Scientist: The target is the N-terminal part of cytochrome c oxidase assembly protein PET191 from Cyclophyllidea: MFDSKYRGICEDQKVELLLCLLKSDCCQKLRKIPRDCLKEENFPRECTIARHNFDRCRAEIVSTPCTLFP

The starting nanobody is: QVQLQESGGGLVQAGESLRLSCAASGGTSSINAMGWFRQAPGKEREFVASIHLRYGITYAMDFVKGRFTISRDNSKNTLYLQMNSLKPEDTAVYYCAASRDVLLFGFDDDDDYWGQGTQVTVSS

The predicted pose of the binder on its target:
């Protein structure tokens, strides 16, 4: 899942993805939490762009020779 | 460890209000989300409302929207759930939860912390 050493990074992208998941039928009608809605079988298709933006941001951070601490 | 203690539950009549409190202590500086879940007997625990601590963004499920308001007092490390217009269907044990990651908030043993719960009973 998400690596704890990157906690606190990409927060704008993370918040956008979170808000998309919370509006989706996965959370609203099936009453699942965002974590469960991130699973492939539950993932709302309308959140694909937000998911890719978050994944891209994280990939940029991982490729940088820098360890972030909060 | 982060420790969470709920209070404010009780027995009320339908239409009345309650305010739940959740006092957080311990290493809370790493917490990015807090919120409320509830569980009725024989049912799965369900999400009610949450707050993203950095940005102050709140969210509540549609079945409580307009009736329940989540808030917090940063100076006291305390989370609140104001519950108005209570219905018998709101009867449950209410749990405070905190997470180090807003996307992983929920039933996770790695990044989540849970209180012991407080009983809310709404009689018709």

How does it sit?

Colleague: The prediction cannot place it reliably. Every structure and binding outcome here is computed, not measured. Numbering runs sequentially along each chain, and all edits are to the binder.

Scientist: What about serine 30 to valine in CDR1, with leucine 103 to tyrosine and glycine 106 to valine in CDR3?

Colleague: That comes out about level in the prediction. Placement stays uncertain, and the start remains the reference, the design to beat.

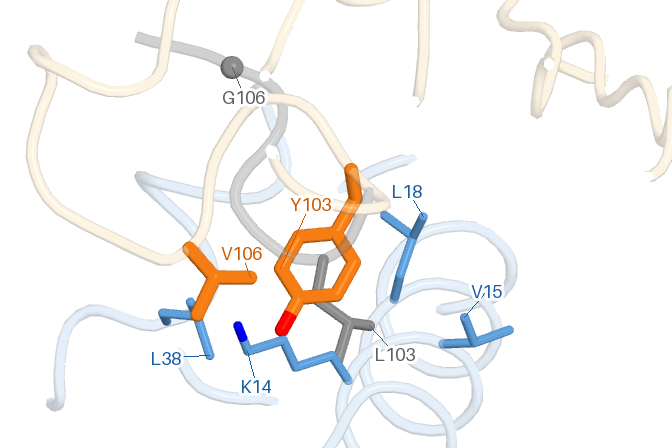
Leucine 103 to tyrosine and glycine 106 to valine near target Lys14 and Leu18, with old side chains gray, new ones orange and target residues blue. Dashes in these pictures mark polar contacts in a single prediction; the discussion ignores those that don't recur across predictions.

Scientist: And valine 102 to glutamine, leucine 104 to tyrosine and phenylalanine 105 to tyrosine?

Colleague: The predicted result is essentially unchanged. This more polar CDR3 still settles nowhere definite.

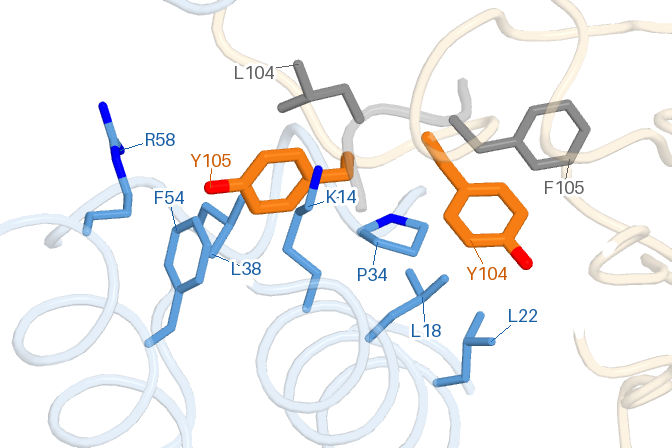
Leucine 104 and phenylalanine 105, each to tyrosine, near target Leu18, Pro34 and Phe54.

Scientist: Histidine 52 to asparagine in CDR2, with leucine 103 and aspartate 111 each to tyrosine in CDR3?

Colleague: A predicted loss. Neither design docks convincingly, so contacts cannot explain it.

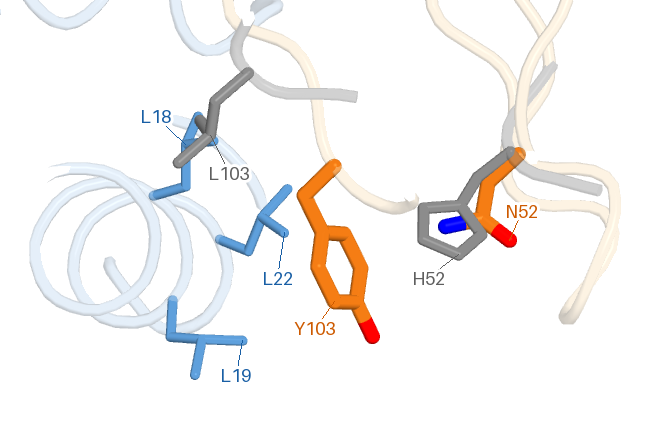
Leucine 103 to tyrosine and histidine 52 to asparagine near target Leu18, Leu19 and Leu22.

Scientist: Phenylalanine 105 to serine, phenylalanine 107 to threonine and aspartate 111 to leucine?

Colleague: It is computed to be roughly neutral. Removing these rings and a charge from CDR3 leaves the placement unresolved.

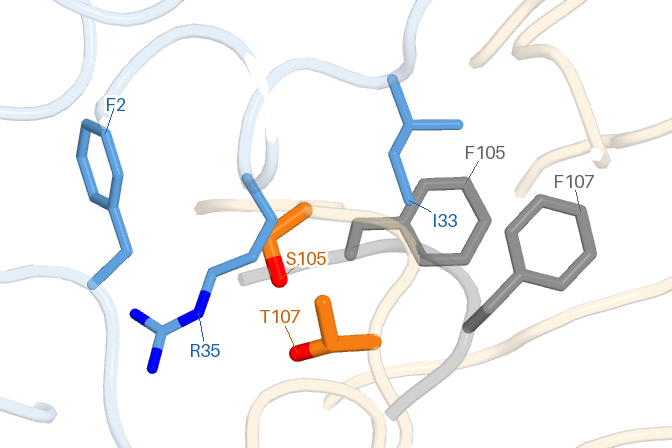
Phenylalanine 107 to threonine and phenylalanine 105 to serine near target Phe2, Ile33 and Arg35.

Scientist: How about methionine 34 to isoleucine, histidine 52 to phenylalanine and phenylalanine 107 to lysine, one per CDR?

Colleague: That is a predicted gain and becomes the reference. The binder now has a definite position, with Ile34 against target Phe2 and Phe52 against the target's helical Leu18 and Leu22. Its Lys107 lies along target Ile33 and Arg35 and forms a salt bridge with Asp36. Matching nonpolar surfaces and opposite charges plausibly helps, though no edit is isolated.

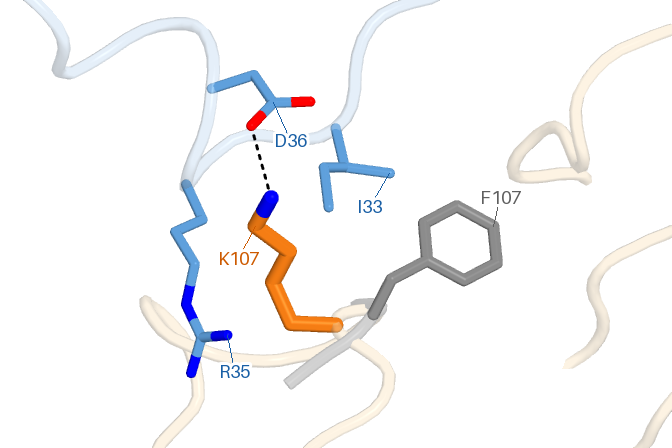
Phenylalanine 107 to lysine near target Ile33, Arg35 and Asp36.

Scientist: From there, leucine 53 to arginine in CDR2 and leucine 103 to phenylalanine?

Colleague: This comes out ahead in the prediction, and both edits carry forward. Leu53 touched target Phe2, whereas Arg53 has no stable partner. Phe103 keeps the leucine's contacts with target Lys14 and Leu18 but drops Leu17 and Phe54. The binder shifts, and its Arg54 gains a salt bridge with target Asp12, which may explain more than the edited side chains do.

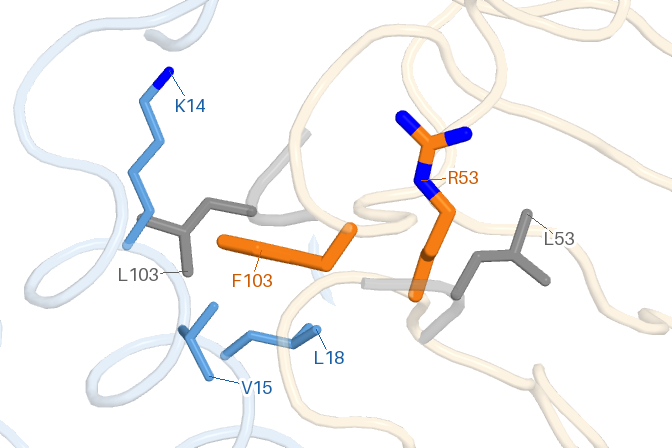
Leucine 103 to phenylalanine and leucine 53 to arginine near target Lys14, Val15 and Leu18.

Scientist: Arginine 54 to histidine in CDR2, with arginine 100 to tyrosine and lysine 107 to leucine in CDR3?

Colleague: It is computed to be unfavorable. His54 hydrogen-bonds to target Arg7 and Asp12 but loses arginine's salt bridges with Glu11 and Asp12. Tyr100 and Leu107 find no lasting contact. The lost charge pairing may outweigh relieving the repulsion between binder Arg100 and target Arg7.

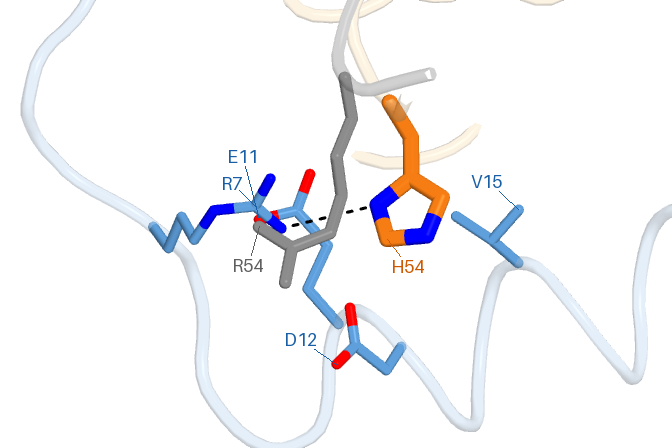
Arginine 54 to histidine near target Arg7, Glu11 and Asp12.

Scientist: What of aspartate 101 to glutamate, aspartate 108 to glycine and aspartate 109 to valine, all in CDR3?

Colleague: That is computed to be favorable and becomes the reference. The longer Glu101 keeps the salt bridge with target Lys14, while Gly108 and Val109 hold no steady contact. Elsewhere, binder Arg53 now hydrogen-bonds to the target's Tyr6 backbone, Ser29 meets target Asp3, and Val102 meets target Leu18. The benefit may be indirect, through loops settling differently.

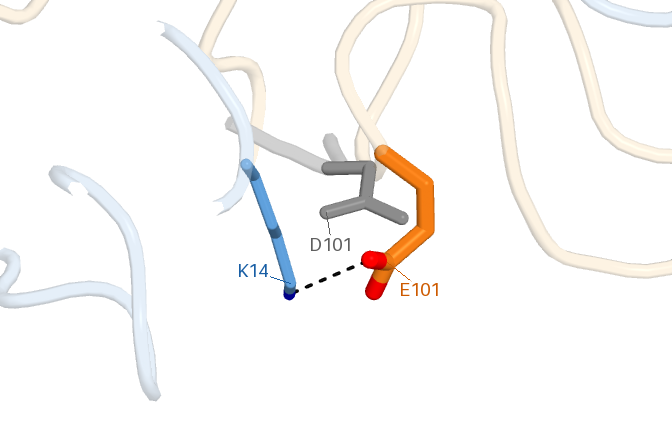
Aspartate 101 to glutamate beside target Lys14.

Scientist: Tyrosine 59 to asparagine in CDR2, plus glutamate 101 to lysine and leucine 104 to asparagine?

Colleague: A large predicted loss, with no reliable placement left. Tyr59 covered target Leu19, Leu22 and Lys23, and Leu104 nestled among target Leu17, Leu18, Leu21 and Pro34. Small, polar asparagines probably suit those surfaces poorly, and Lys101 could repel target Lys14, which glutamate paired with.

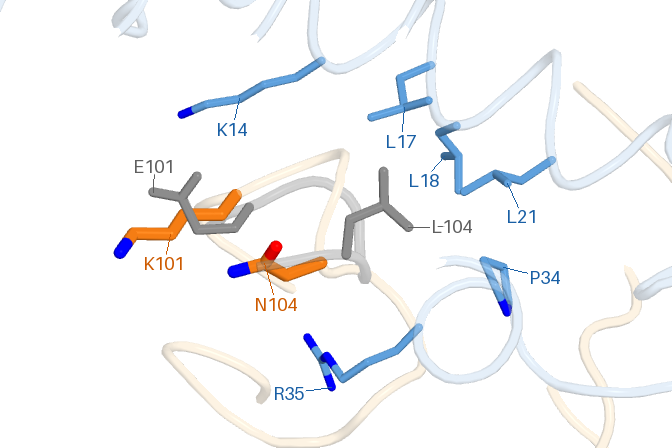
Leucine 104 to asparagine and glutamate 101 to lysine, laid onto the reference pose near target Lys14, Leu18 and Pro34.

Scientist: Alanine 33 to glycine in CDR1, phenylalanine 52 to tyrosine and arginine 53 to lysine?

Colleague: This comes out far behind in the prediction. Gly33 loses a glancing contact with target Phe2, and Tyr52 still meets target Leu18. Lys53 keeps the backbone hydrogen bond but loses arginine's packing against target Phe2 and Tyr6, suggesting that charge alone is not enough there.

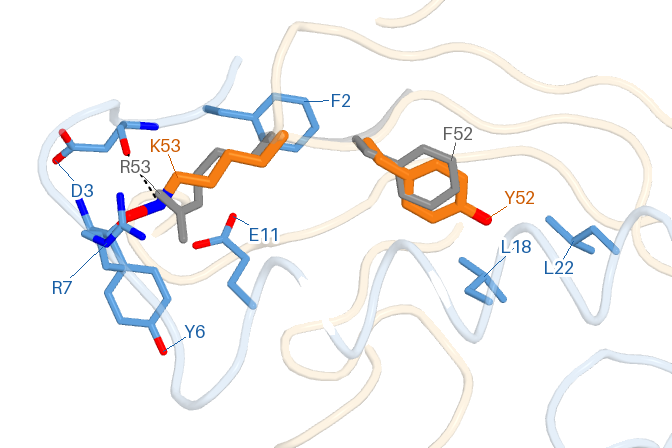
Arginine 53 to lysine and phenylalanine 52 to tyrosine near target Phe2, Tyr6 and Leu18.

Scientist: And asparagine 32 to serine in CDR1, arginine 53 to leucine and phenylalanine 105 to serine?

Colleague: A predicted loss. Position 32 only grazes the target either way. Leu53 keeps target Phe2 but gives up Tyr6. Phe105 rested against target Lys14, Leu38 and Phe54, with a backbone hydrogen bond to Arg35, whereas Ser105 merely brushes that arginine, probably leaving a hydrophobic patch uncovered.

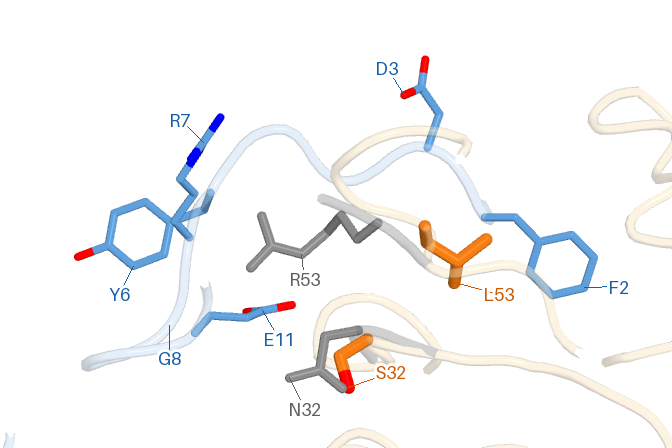
Arginine 53 to leucine and asparagine 32 to serine near target Phe2, Tyr6 and Glu11.

Scientist: Serine 29 to isoleucine in CDR1, arginine 54 to serine and tyrosine 59 to tryptophan?

Colleague: It is computed to be strongly unfavorable. Ile29 and Trp59 keep their predecessors' packing, but tyrosine's hydrogen bond to target Gln28 disappears, as does arginine's salt bridge with target Asp12. Binder Leu104 also loses its backbone bond to target Arg35. These polar links seem to matter alongside packing.

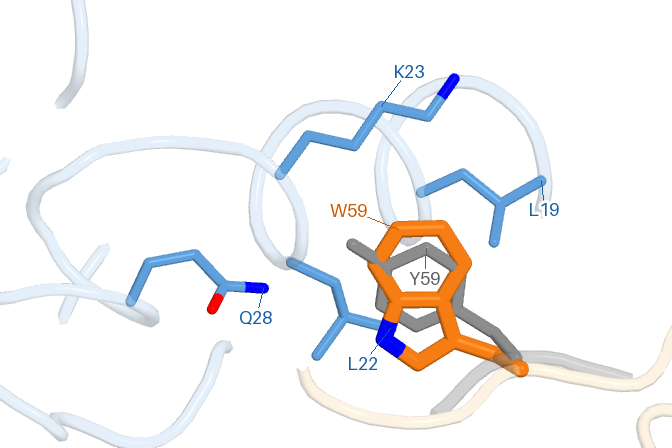
Tyrosine 59 to tryptophan near target Leu19, Leu22, Lys23 and Gln28.

Scientist: Isoleucine 34 to methionine, with arginine 53 to leucine and phenylalanine 105 to serine?

Colleague: The variant falls far behind in the prediction. Met34 keeps target Met1 but loses Phe2, Leu53 has no lasting partner, and Ser105 again forfeits the ring's packing. Binder Ile31 also leaves target Phe2, so the modelled grip on the target's N-terminus appears looser.

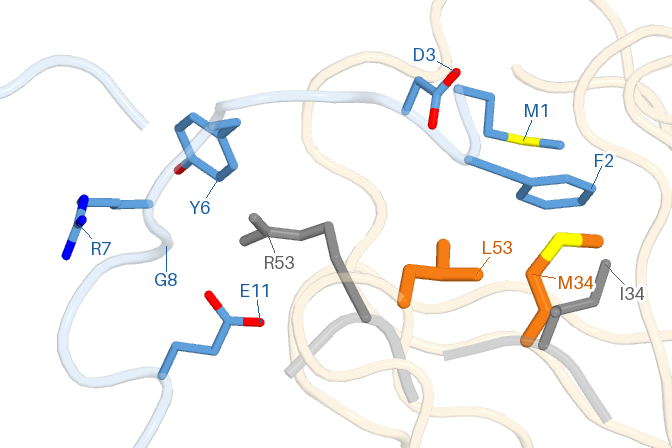
Arginine 53 to leucine and isoleucine 34 to methionine near target Met1, Phe2 and Tyr6.

Scientist: What happens with serine 30 to glycine, phenylalanine 103 to glutamine and glycine 108 to serine?

Colleague: A large predicted loss. Gly30 retains little of serine's contact with target Tyr6, and Ser108 skims target Arg35. Phe103 only grazes the target in the reference, while Gln103 adds a backbone hydrogen bond to target Lys14. However, binder Thr28 and Leu104 lose their bonds to target Met1 and Arg35, so the cost may lie in loop positioning.

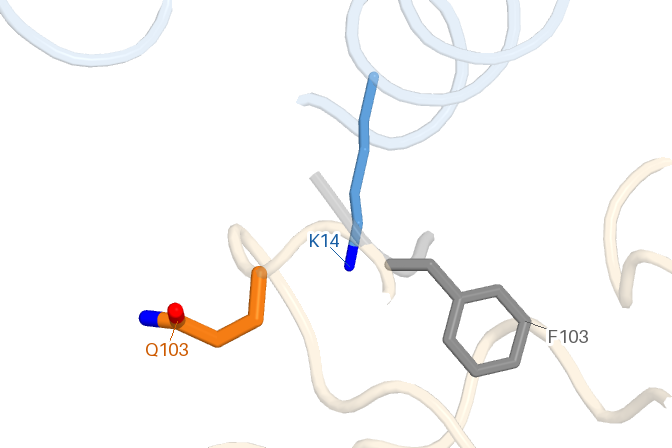
Phenylalanine 103 to glutamine beside target Lys14.

Scientist: Phenylalanine 52 to tyrosine, again with arginine 53 to leucine and phenylalanine 105 to serine?

Colleague: That is computed to be very unfavorable. Tyr52 leaves target Leu18 for Val15 and a hydrogen bond with Glu11. This apparently cannot offset Leu53 losing target Tyr6 and Ser105 losing target Lys14, Leu38 and Phe54.

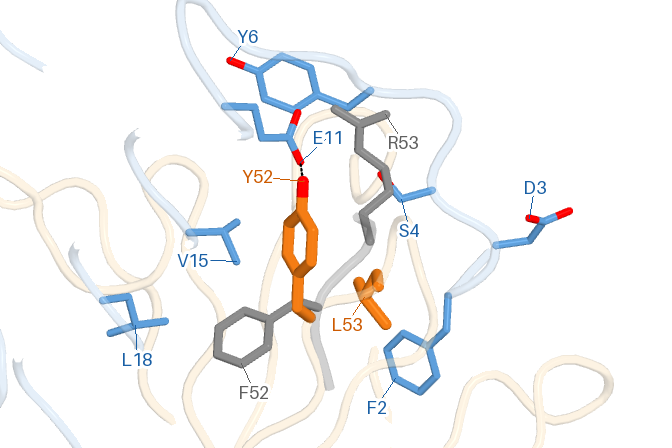
Arginine 53 to leucine and phenylalanine 52 to tyrosine near target Phe2, Glu11 and Leu18.

Scientist: And phenylalanine 52 to tyrosine with phenylalanine 103 to leucine and glycine 108 to aspartate?

Colleague: It comes out far behind in the prediction. Yet Tyr52 adds target Leu22, Leu103 reaches target Lys14, Leu18 and Phe54, and Asp108 brushes target Arg35. Some contacts go elsewhere, including binder Tyr59's with target Leu19, but they do not clearly explain so large a loss.

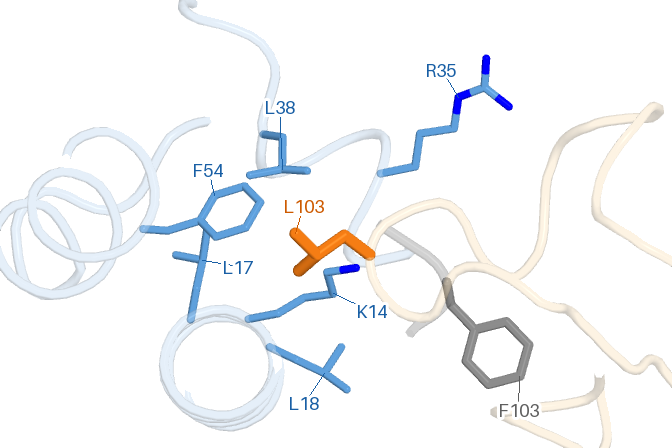
Phenylalanine 103 to leucine near target Lys14, Leu18 and Phe54.

Scientist: Arginine 53 to tryptophan and arginine 54 to serine, with serine 99 to glutamate in CDR3?

Colleague: The predicted loss is large. Trp53 trades target Tyr6 for Asp3 and a bond to the Phe2 backbone. Ser54 hydrogen-bonds to target Glu11 but cannot form a salt bridge, and position 99 stays unengaged. Removing positive charge probably suits this acidic stretch badly.

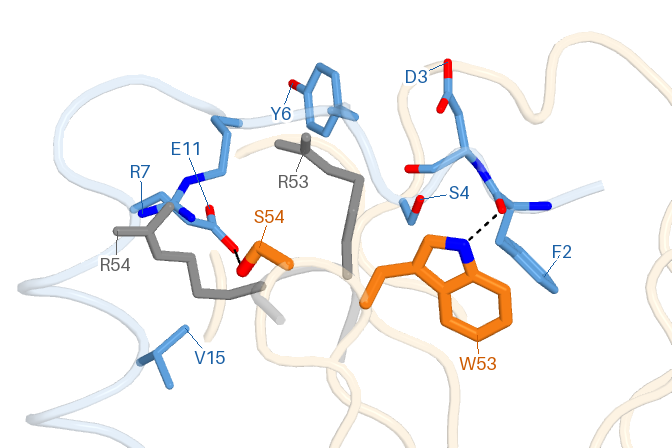
Arginine 53 to tryptophan and arginine 54 to serine near target Phe2, Asp3 and Glu11.

Scientist: Phenylalanine 103 to aspartate and phenylalanine 105 to methionine?

Colleague: This is computed to be strongly unfavorable. Asp103 only grazes target Ile9, and Met105 keeps none of the ring's contacts. Methionine may fit the hydrophobic patch poorly, or the new charge may displace the loop.

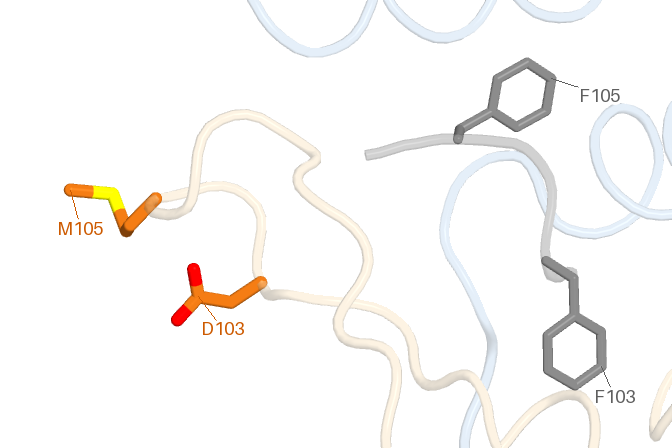
Phenylalanine 105 to methionine and phenylalanine 103 to aspartate, with no target residue close enough to draw.

Scientist: Which design is best overall?

Colleague: The reference carrying Ile34, Phe52, Arg53, Glu101, Phe103, Lys107, Gly108 and Val109. It comes out far ahead of the start in the prediction, with a confidently modelled interface: QVQLQESGGGLVQAGESLRLSCAASGGTSSINAIGWFRQAPGKEREFVASIFRRYGITYAMDFVKGRFTISRDNSKNTLYLQMNSLKPEDTAVYYCAASREVFLFGKGVDDDYWGQGTQVTVSS

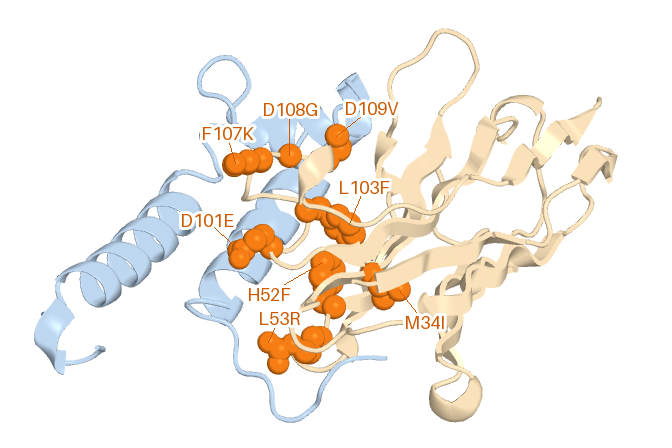
The final complex, with the target pale blue, the binder pale orange and side chains that differ from the start as orange spheres.

Scientist: So what does this target want from a binder?

Colleague: The predictions favor nonpolar cover for its helices: binder Leu104 among target Leu17, Leu18 and Leu21, Phe105 against target Leu38 and Phe54, Phe52 on target Leu18, and Tyr59 across target Leu19 and Leu22 while bonding to Gln28. At the target's N-terminus, they favor binder Ile31 and Ile34 around target Phe2, with Arg53 supplying both packing and a hydrogen bond.

They also favor complementary charges: binder Arg54, Glu101, Asp112 and framework Glu46 pair with target Asp12, Lys14, Arg35 and Arg31, respectively.

Because edits came in groups, individual preferences remain inferences. Still, the predictions argue against replacing the binder's arginines at 53 and 54, reversing the charge at 101, putting tyrosine at 52, or placing small or polar aliphatic side chains at 59 and 103 through 105.